A binder for the bacterial System killer suppression protein faces a helical surface where charged side chains, mostly arginines, lie beside small and flexible nonpolar ones. It must bury the nonpolar groups while leaving the charges paired or exposed to water. The binder here is a 113-residue nanobody, numbered sequentially along its chain rather than by an antibody scheme.

Target: MDINFATQKLTKIFNSEKLLRKEYGSENVRIIIRRMMVLRAAPTLEDVSHRPPERRHELKRARKGKFTVDLKQPYRLIFKPNHKPLPKKDDGGIDIKRVTAITILGVEDYH

Starting nanobody: DVQLQASGGGSVQAGGSLRLSCVASQNIFNTDILGWYRQVPGSQRERVALIYKDNSVYAGSVEGRFTISRDNAKNSIYLQMNNLKPEDSAVYYCRAGYNGDYWGQGTQVTVSS

Predicted structure:
Amino acid sequence: MDINFATQKLTKIFNSEKLLRKEYGSENVRIIIRRMMVLRAAPTLEDVSHRPPERRHELKRARKGKFTVDLKQPYRLIFKPNHKPLPKKDDGGIDIKRVTAITILGVEDYH
Amino acid sequence: DVQLQASGGGSVQAGGSLRLSCVASQNIFNTDILGWYRQVPGSQRERVALIYKDNSVYAGSVEGRFTISRDNAKNSIYLQMNNLKPEDSAVYYCRAGYNGDYWGQGTQVTVSS
Repeated sequence: MDINFATQKLTKIFNSEKLLRKEYGSENVRIIIRRMMVLRAAPTLEDVSHRPPERRHELKRARKGKFTVDLKQPYRLIFKPNHKPLPKKDDGGIDIKRVTAITILGVEDYH
Repeated sequence: DVQLQASGGGSVQAGGSLRLSCVASQNIFNTDILGWYRQVPGSQRERVALIYKDNSVYAGSVEGRFTISRDNAKNSIYLQMNNLKPEDSAVYYCRAGYNGDYWGQGTQVTVSS
């Protein structure tokens, strides 16, 4: 998929393994690199597995429309579709079969 | 511009091995993410393995049994499949996706119990 970043700071960090290591630690850097490989190589968001190790999930409630993949627990990589308009199914949910571009929002701690 | 030719599929008994090959028409360098996908008719295609520089990624269902490799001199990637199971039966596609979306024509793998 086509990937951009929500901020210039994220763009700089994610384009440097050294900055990734400084920001997120050595273990998460290795996992982030592998998740970014999967995200870049996937033709659509549907091609990103909901099973281990990625465990792609859509967030709920106020964060609906944002997605995560697992890093080292409890950390997750958060992103959203980058389409205008957003591809929708007949029920109004996001059609992940037609998501071909995403924006990385960052890394978050989920307990 | 990049054409990918997949080969090495066939029929094998459970516990057997196969080696898939994919030859590119152009030099597929360290800047490309290369990989193997598989699909059973009527199901979602599954990412099997990816390779980029010194990094390899596997689906959990094949980790420890399958090995992706490349030979830049031969413009080729390979998938060594060991300890094959009936669940591994699918059409296997090679892909190059970093600088474009290029797919091989696929090669059928059939594993009998």

All structures and binding effects come from computation, not from experiment. Each design is made from, and compared with, the best so far, called the reference. The first reference is the starting nanobody, which has no reliably predicted binding mode. Mutations always refer to the nanobody.

## Design 1: CDR2

L50→I and I51→Y change neighboring residues, neither of which has assignable contacts yet. The pair is predicted to be deleterious and is dropped. The binding mode remains uncertain, so contacts offer no explanation.

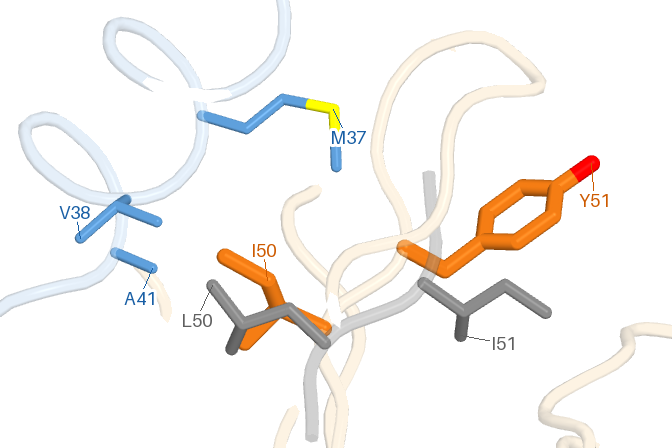
L50→I and I51→Y near target M37, V38 and A41, with old side chains in gray, new ones in orange and target residues in blue. Only one of the repeated predictions is pictured each time, with dashes for its possible hydrogen bonds; only those that persist from model to model count as bonds in the text.

## Design 2: CDR1 and CDR2

I33→V shortens a CDR1 side chain and S56→G removes one from CDR2, again at positions without known partners. This design ranks worse, and the starting sequence remains the reference. No credible complex emerges from which to infer a cause.

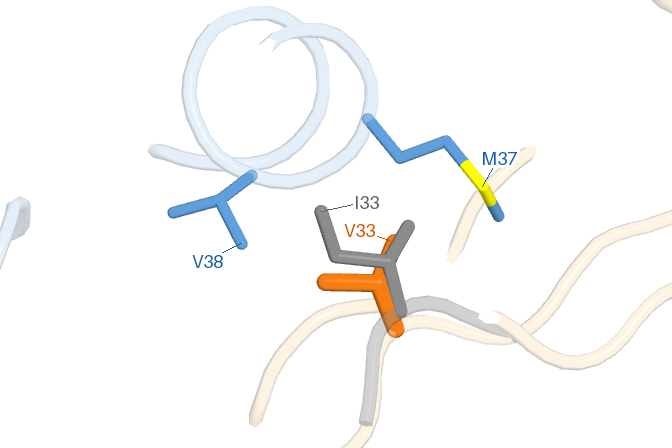
I33→V near target M37 and V38, with the two nanobodies superposed.

## Design 3: CDR2

Y52→W and N55→Y place larger aromatic groups at two positions whose contacts are so far undefined. Together they are predicted to strengthen binding greatly, and the design becomes the reference.

A well-defined complex now appears. Both rings lie against target I33 and M37, and Y55 also hydrogen bonds to target E17. Tyrosine plausibly suits this boundary because its ring covers nonpolar surface while its hydroxyl can reach a carboxylate. The two mutations' shares of the gain cannot be separated.

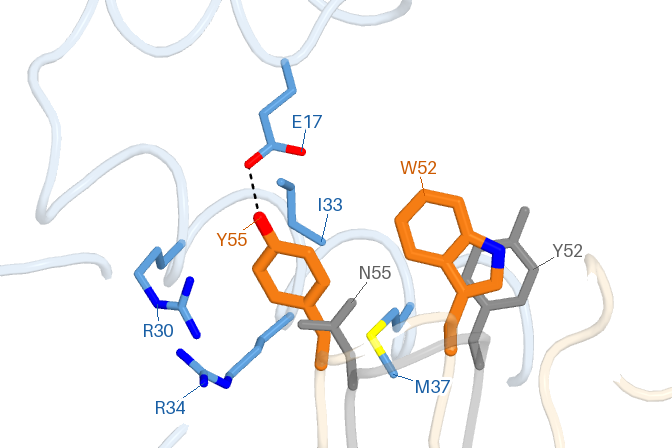
N55→Y and Y52→W with target E17, R30, I33, R34 and M37.

## Design 4: CDR2

I51→K replaces a residue that only grazes target M37, and S56→T one with a backbone hydrogen bond to target R34. The combination is computed to be favorable and is carried forward.

Both positions keep their contacts, and the gains lie elsewhere. Nanobody T31 forms a backbone hydrogen bond to target R40, framework R47 meets target V38, and Y55 now also rests against target E17. The branched threonine may steady the loop, although neither mutation is tested alone.

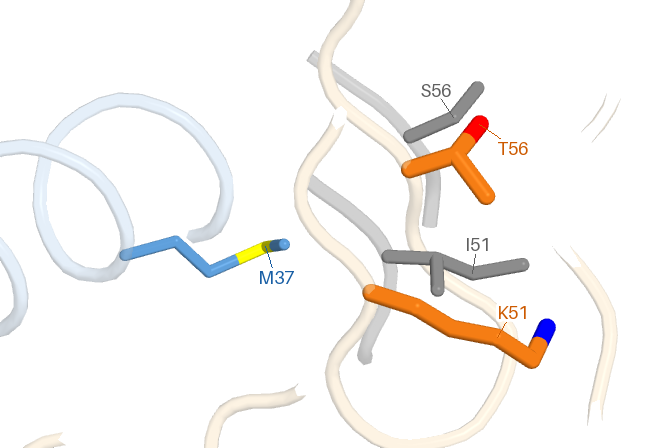
S56→T and I51→K with target M37.

## Design 5: CDR1 and CDR3

I33→Y enlarges a side chain that sits against target M37 and R40. N99→L alters a CDR3 residue in marginal contact with target D2, R40 and A41. The result is predicted to destabilize the complex severely and is discarded. The binding mode is no longer dependable, perhaps because a ring fits poorly in the space that isoleucine fills, though leucine may contribute.

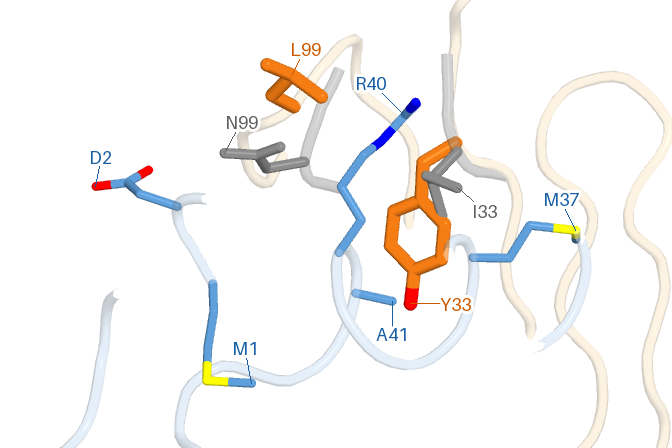
N99→L and I33→Y overlaid on the reference complex, with target D2, M37, R40 and A41.

## Design 6: CDR2 and CDR3

This design combines L50→S, Y98→I and N99→G. L50 covers target M37, V38 and A41, Y98 lies against target R40 and has a backbone hydrogen bond to it, and N99 is peripheral. It ranks far worse than the reference and is set aside. The model no longer places the nanobody with confidence. Putting a small polar residue against three nonpolar ones is a likely cost, confounded by the two CDR3 mutations.

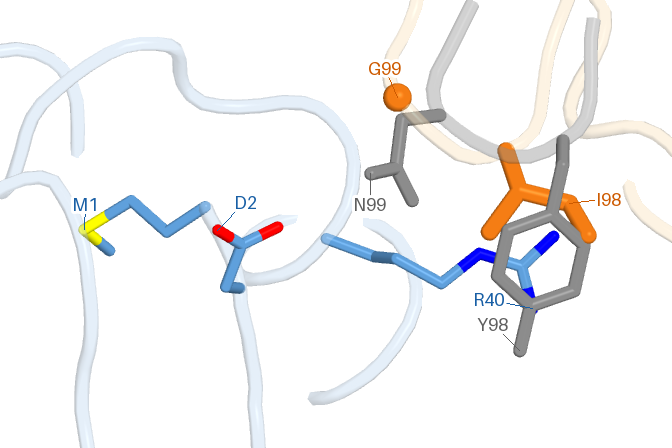
Y98→I and N99→G overlaid on the reference complex, with target M1, D2 and R40.

## Design 7: CDR2 and CDR3

Y55→R replaces the tyrosine that hydrogen bonds to target E17 and lies against target E17, R30, I33 and M37. Y98→M removes the ring beside target R40. The pair is predicted to be strongly deleterious and is not kept. No clear binding mode survives. Arginine could in principle pair with E17, but it lacks tyrosine's broad nonpolar face and brings positive charge near target R30 and R34.

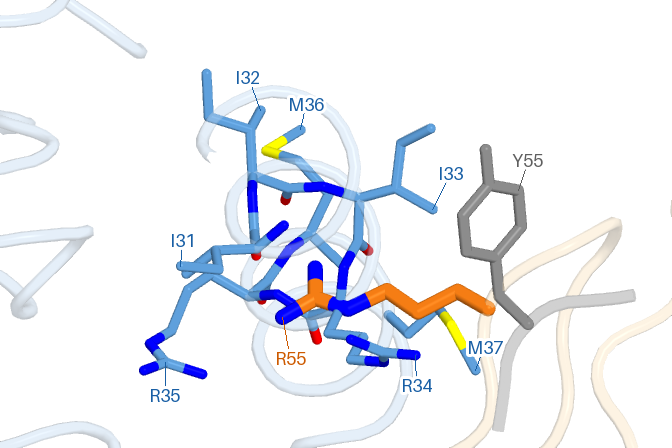
Y55→R overlaid on the reference complex, near target I33, R34 and M37.

## Design 8: CDR2 and CDR3

Y55→R is now paired with R95→L, at a residue that touches target A41 and hydrogen bonds to its backbone. Binding is predicted to weaken sharply, leaving the reference unchanged. The nanobody's placement is again uncertain. The recurrence points toward Y55→R, although leucine also removes the side-chain hydrogen bond donor at position 95.

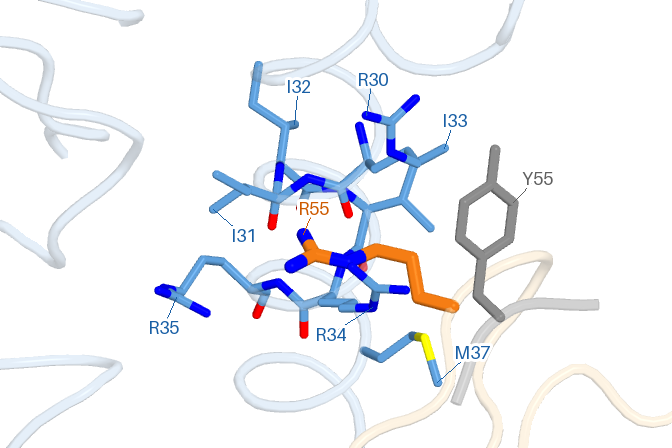
Y55→R overlaid on the reference complex, near target R30, I33, R34 and M37.

## Design 9: CDR1 and CDR3

T31→I and Y98→P change two residues with backbone hydrogen bonds to target R40, against which Y98 also packs. They are computed to be highly unfavorable and are dropped.

The nanobody shifts on the target. Its I31 only brushes R40, P98 has no persistent partner, and its I33 leaves target M37. Proline, which restricts the backbone and lacks an amide hydrogen, may distort CDR3.

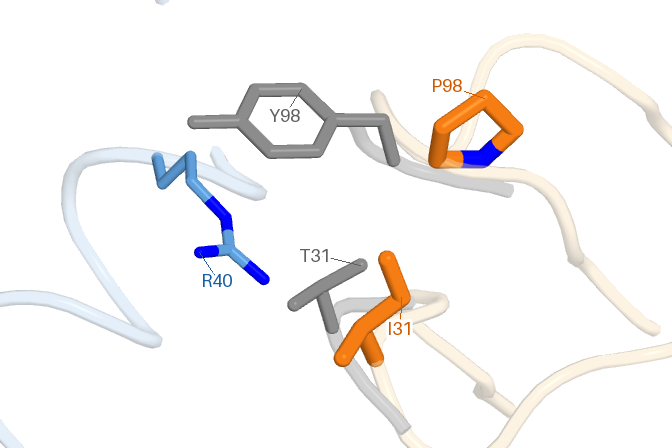
Y98→P and T31→I with target R40.

## Design 10: CDR1 and CDR2

I33→M alters the residue against target M37 and R40, while K51→F alters one at the fringe of M37. The design ranks much worse and is abandoned, with no trustworthy complex to inspect. Methionine is nonpolar too, so the compact, branched shape of isoleucine may matter, but the bulky phenylalanine could equally be responsible.

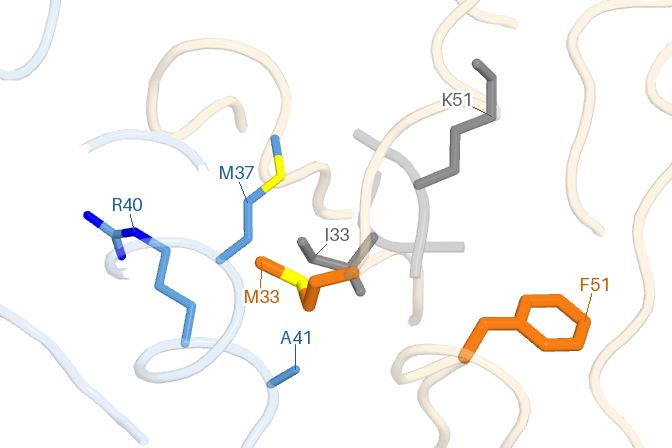
I33→M and K51→F with target M37, R40 and A41.

## Design 11: all three loops

T31→S, K51→I and N99→R affect, respectively, a backbone hydrogen bond to target R40, a slight contact with target M37, and slight contacts with target D2, R40 and A41. The net effect is predicted to be neutral, so the reference stands.

S31 and R99 make no lasting contact, and I51 still only grazes M37. Nanobody I33, R47 and R95 also lose packing against target M37, V38 and A41, respectively. The contacts do not explain why these losses are tolerated.

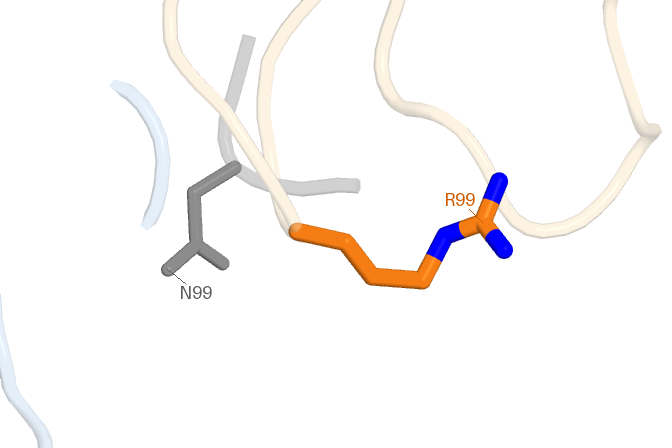
N99→R with the two nanobodies superposed and no target residue close enough to be drawn.

## Design 12: CDR2

K51→R keeps the charge of a residue that scarcely reaches target M37. Y55→S truncates the side chain spanning target E17, R30, I33 and M37. A large destabilization of the complex is predicted, and neither mutation is retained. The binding mode becomes unresolved. Serine has a hydroxyl, but it is probably too short to reach E17 and cannot replace the ring's packing.

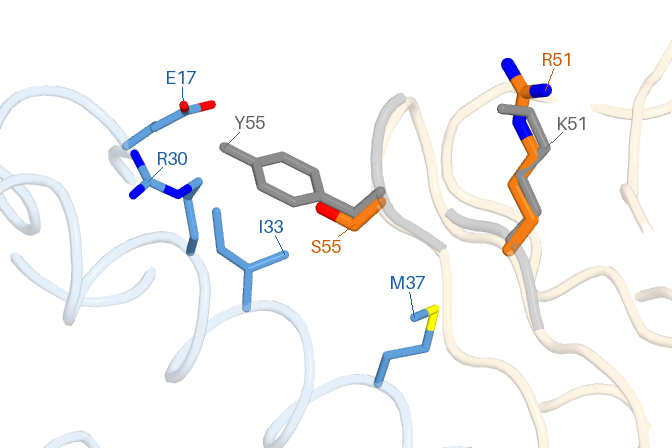
Y55→S and K51→R with target E17, R30, I33 and M37.

## Design 13: CDR1 and CDR2

I33→T introduces a hydroxyl beside target M37 and R40, and T56→P changes the residue with a backbone hydrogen bond to target R34. The pair is computed to be very unfavorable and is rejected. No convincing complex remains. Threonine offers less nonpolar surface, and proline may disrupt the backbone geometry at R34, so either could account for the loss.

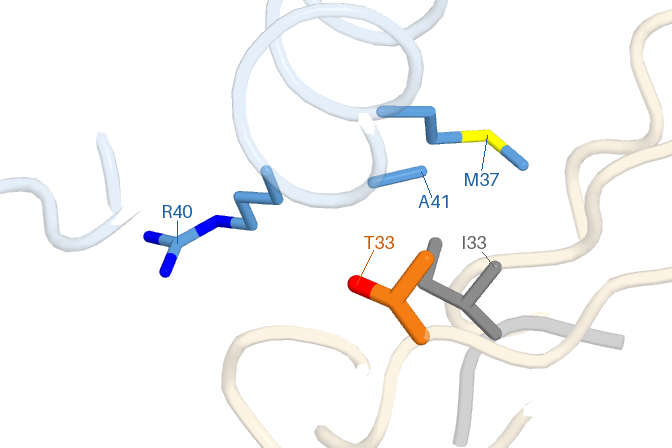
I33→T with target M37, R40 and A41.

## Design 14: CDR2 and CDR3

K51→I restores the original residue at the edge of target M37. G97→I adds a side chain where glycine has no consistent contact. This combination is predicted to be beneficial and becomes the reference.

I97 now rests on target A41, while I51 remains marginal. Nanobody T31 loses its bond to target R40, and nanobody I33 and L50 lose contact with target M37 and V38, respectively. Covering the small, nonpolar A41 probably helps offset these losses, although K51→I may contribute.

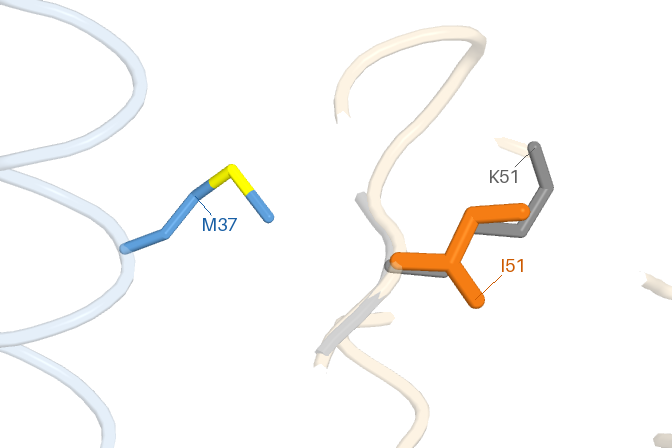
K51→I with target M37.

## Design 15: CDR2 and CDR3

The mutations are I51→M, T56→N and R95→Y. I51 skims target M37, T56 has its backbone hydrogen bond to target R34, and R95 bonds to the backbone of target A41. The design is predicted to weaken binding substantially and is not adopted.

Y95 preserves the bond to A41 and adds packing there, and M51 stays peripheral. However, N56 loses the bond to R34, and Y55 no longer packs against target E17. A disturbed CDR2 is therefore the more likely cause.

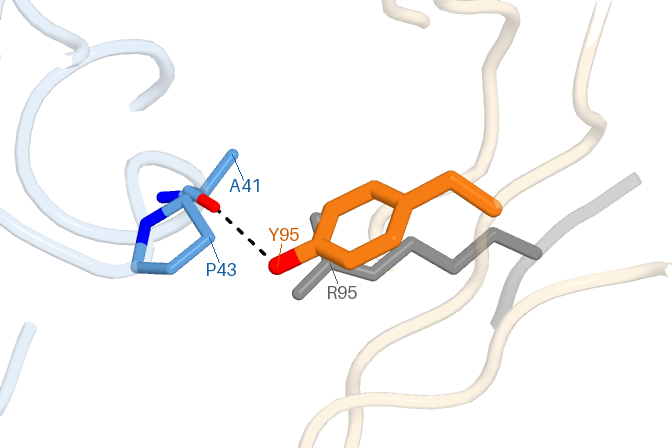
R95→Y with target A41 and P43.

## Design 16: CDR2 and CDR3

W52→Q removes a ring from target I33 and M37. K53→Y and Y98→A change residues with no stable contacts in the current reference. The design ranks better and takes over as the reference.

Q52 retains contact with M37, Y53 lies against target E17 and I33, and A98 remains unengaged. Nanobody I33 regains target M37, while Y55 and V57 lose it. The new tyrosine appears to take over tryptophan's coverage of target I33, suggesting that the ring need not come from position 52. No single mutation can be credited.

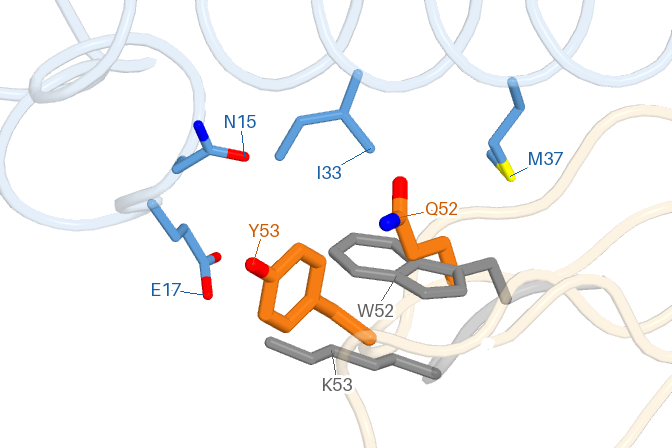
W52→Q and K53→Y with target N15, E17, I33 and M37.

## Design 17: CDR2

L50→Y enlarges the residue on target M37 and A41. Y55→K replaces the ring that bonds to target E17 and covers target R30 and I33, and T56→Q changes the partner of target R34. The set is predicted to destabilize the complex markedly and is discarded. The binding mode is once more undetermined. Losing the ring at 55 is a plausible cause, as with arginine and serine, but all three mutations disturb established contacts.

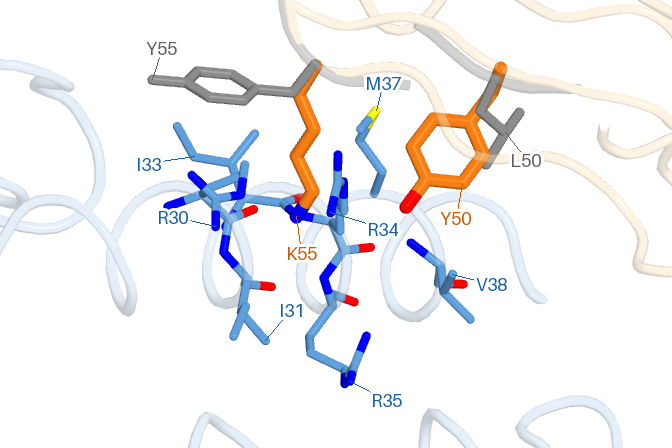
Y55→K and L50→Y overlaid on the reference complex, near target R30, I33, R34, M37 and V38.

## Interface requirements

Design 16 is the best overall, ranking far better than the start and with a confidently predicted interface. It carries Y52→Q, K53→Y, N55→Y, S56→T, G97→I and Y98→A.

Final nanobody: DVQLQASGGGSVQAGGSLRLSCVASQNIFNTDILGWYRQVPGSQRERVALIQYDYTVYAGSVEGRFTISRDNAKNSIYLQMNNLKPEDSAVYYCRAIANGDYWGQGTQVTVSS

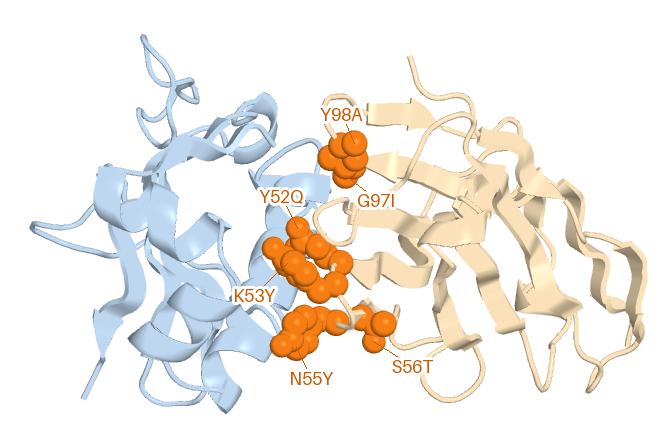
The final complex, with the target in pale blue, the nanobody in pale orange and side chains that differ from the start as orange spheres.

The predictions favor an interface led by CDR2, with aromatic residues over target E17 and I33. Tyrosine at 55 supplies both packing and a hydrogen bond to E17, and also reaches target R30. A second ring covers target I33 from position 53, or from 52 in earlier references. Threonine at 56 keeps a backbone hydrogen bond to target R34.

Around target M37, V38 and A41, the predictions favor mostly medium-sized aliphatic side chains: nanobody I33, L50, V57 and I97. These also lie against target R34 and R40. Nanobody Q52 and R47 add packing on M37 and V38, respectively, and R95 donates a hydrogen bond to the backbone of A41. Positions 51, 98 and 99 make little direct contact.

The mutations to avoid are basic or small residues at 55, proline or amide side chains at 56, and replacements for nanobody I33 or L50. Every design containing one ranks worse, though each also carries other mutations, so these preferences remain inferences.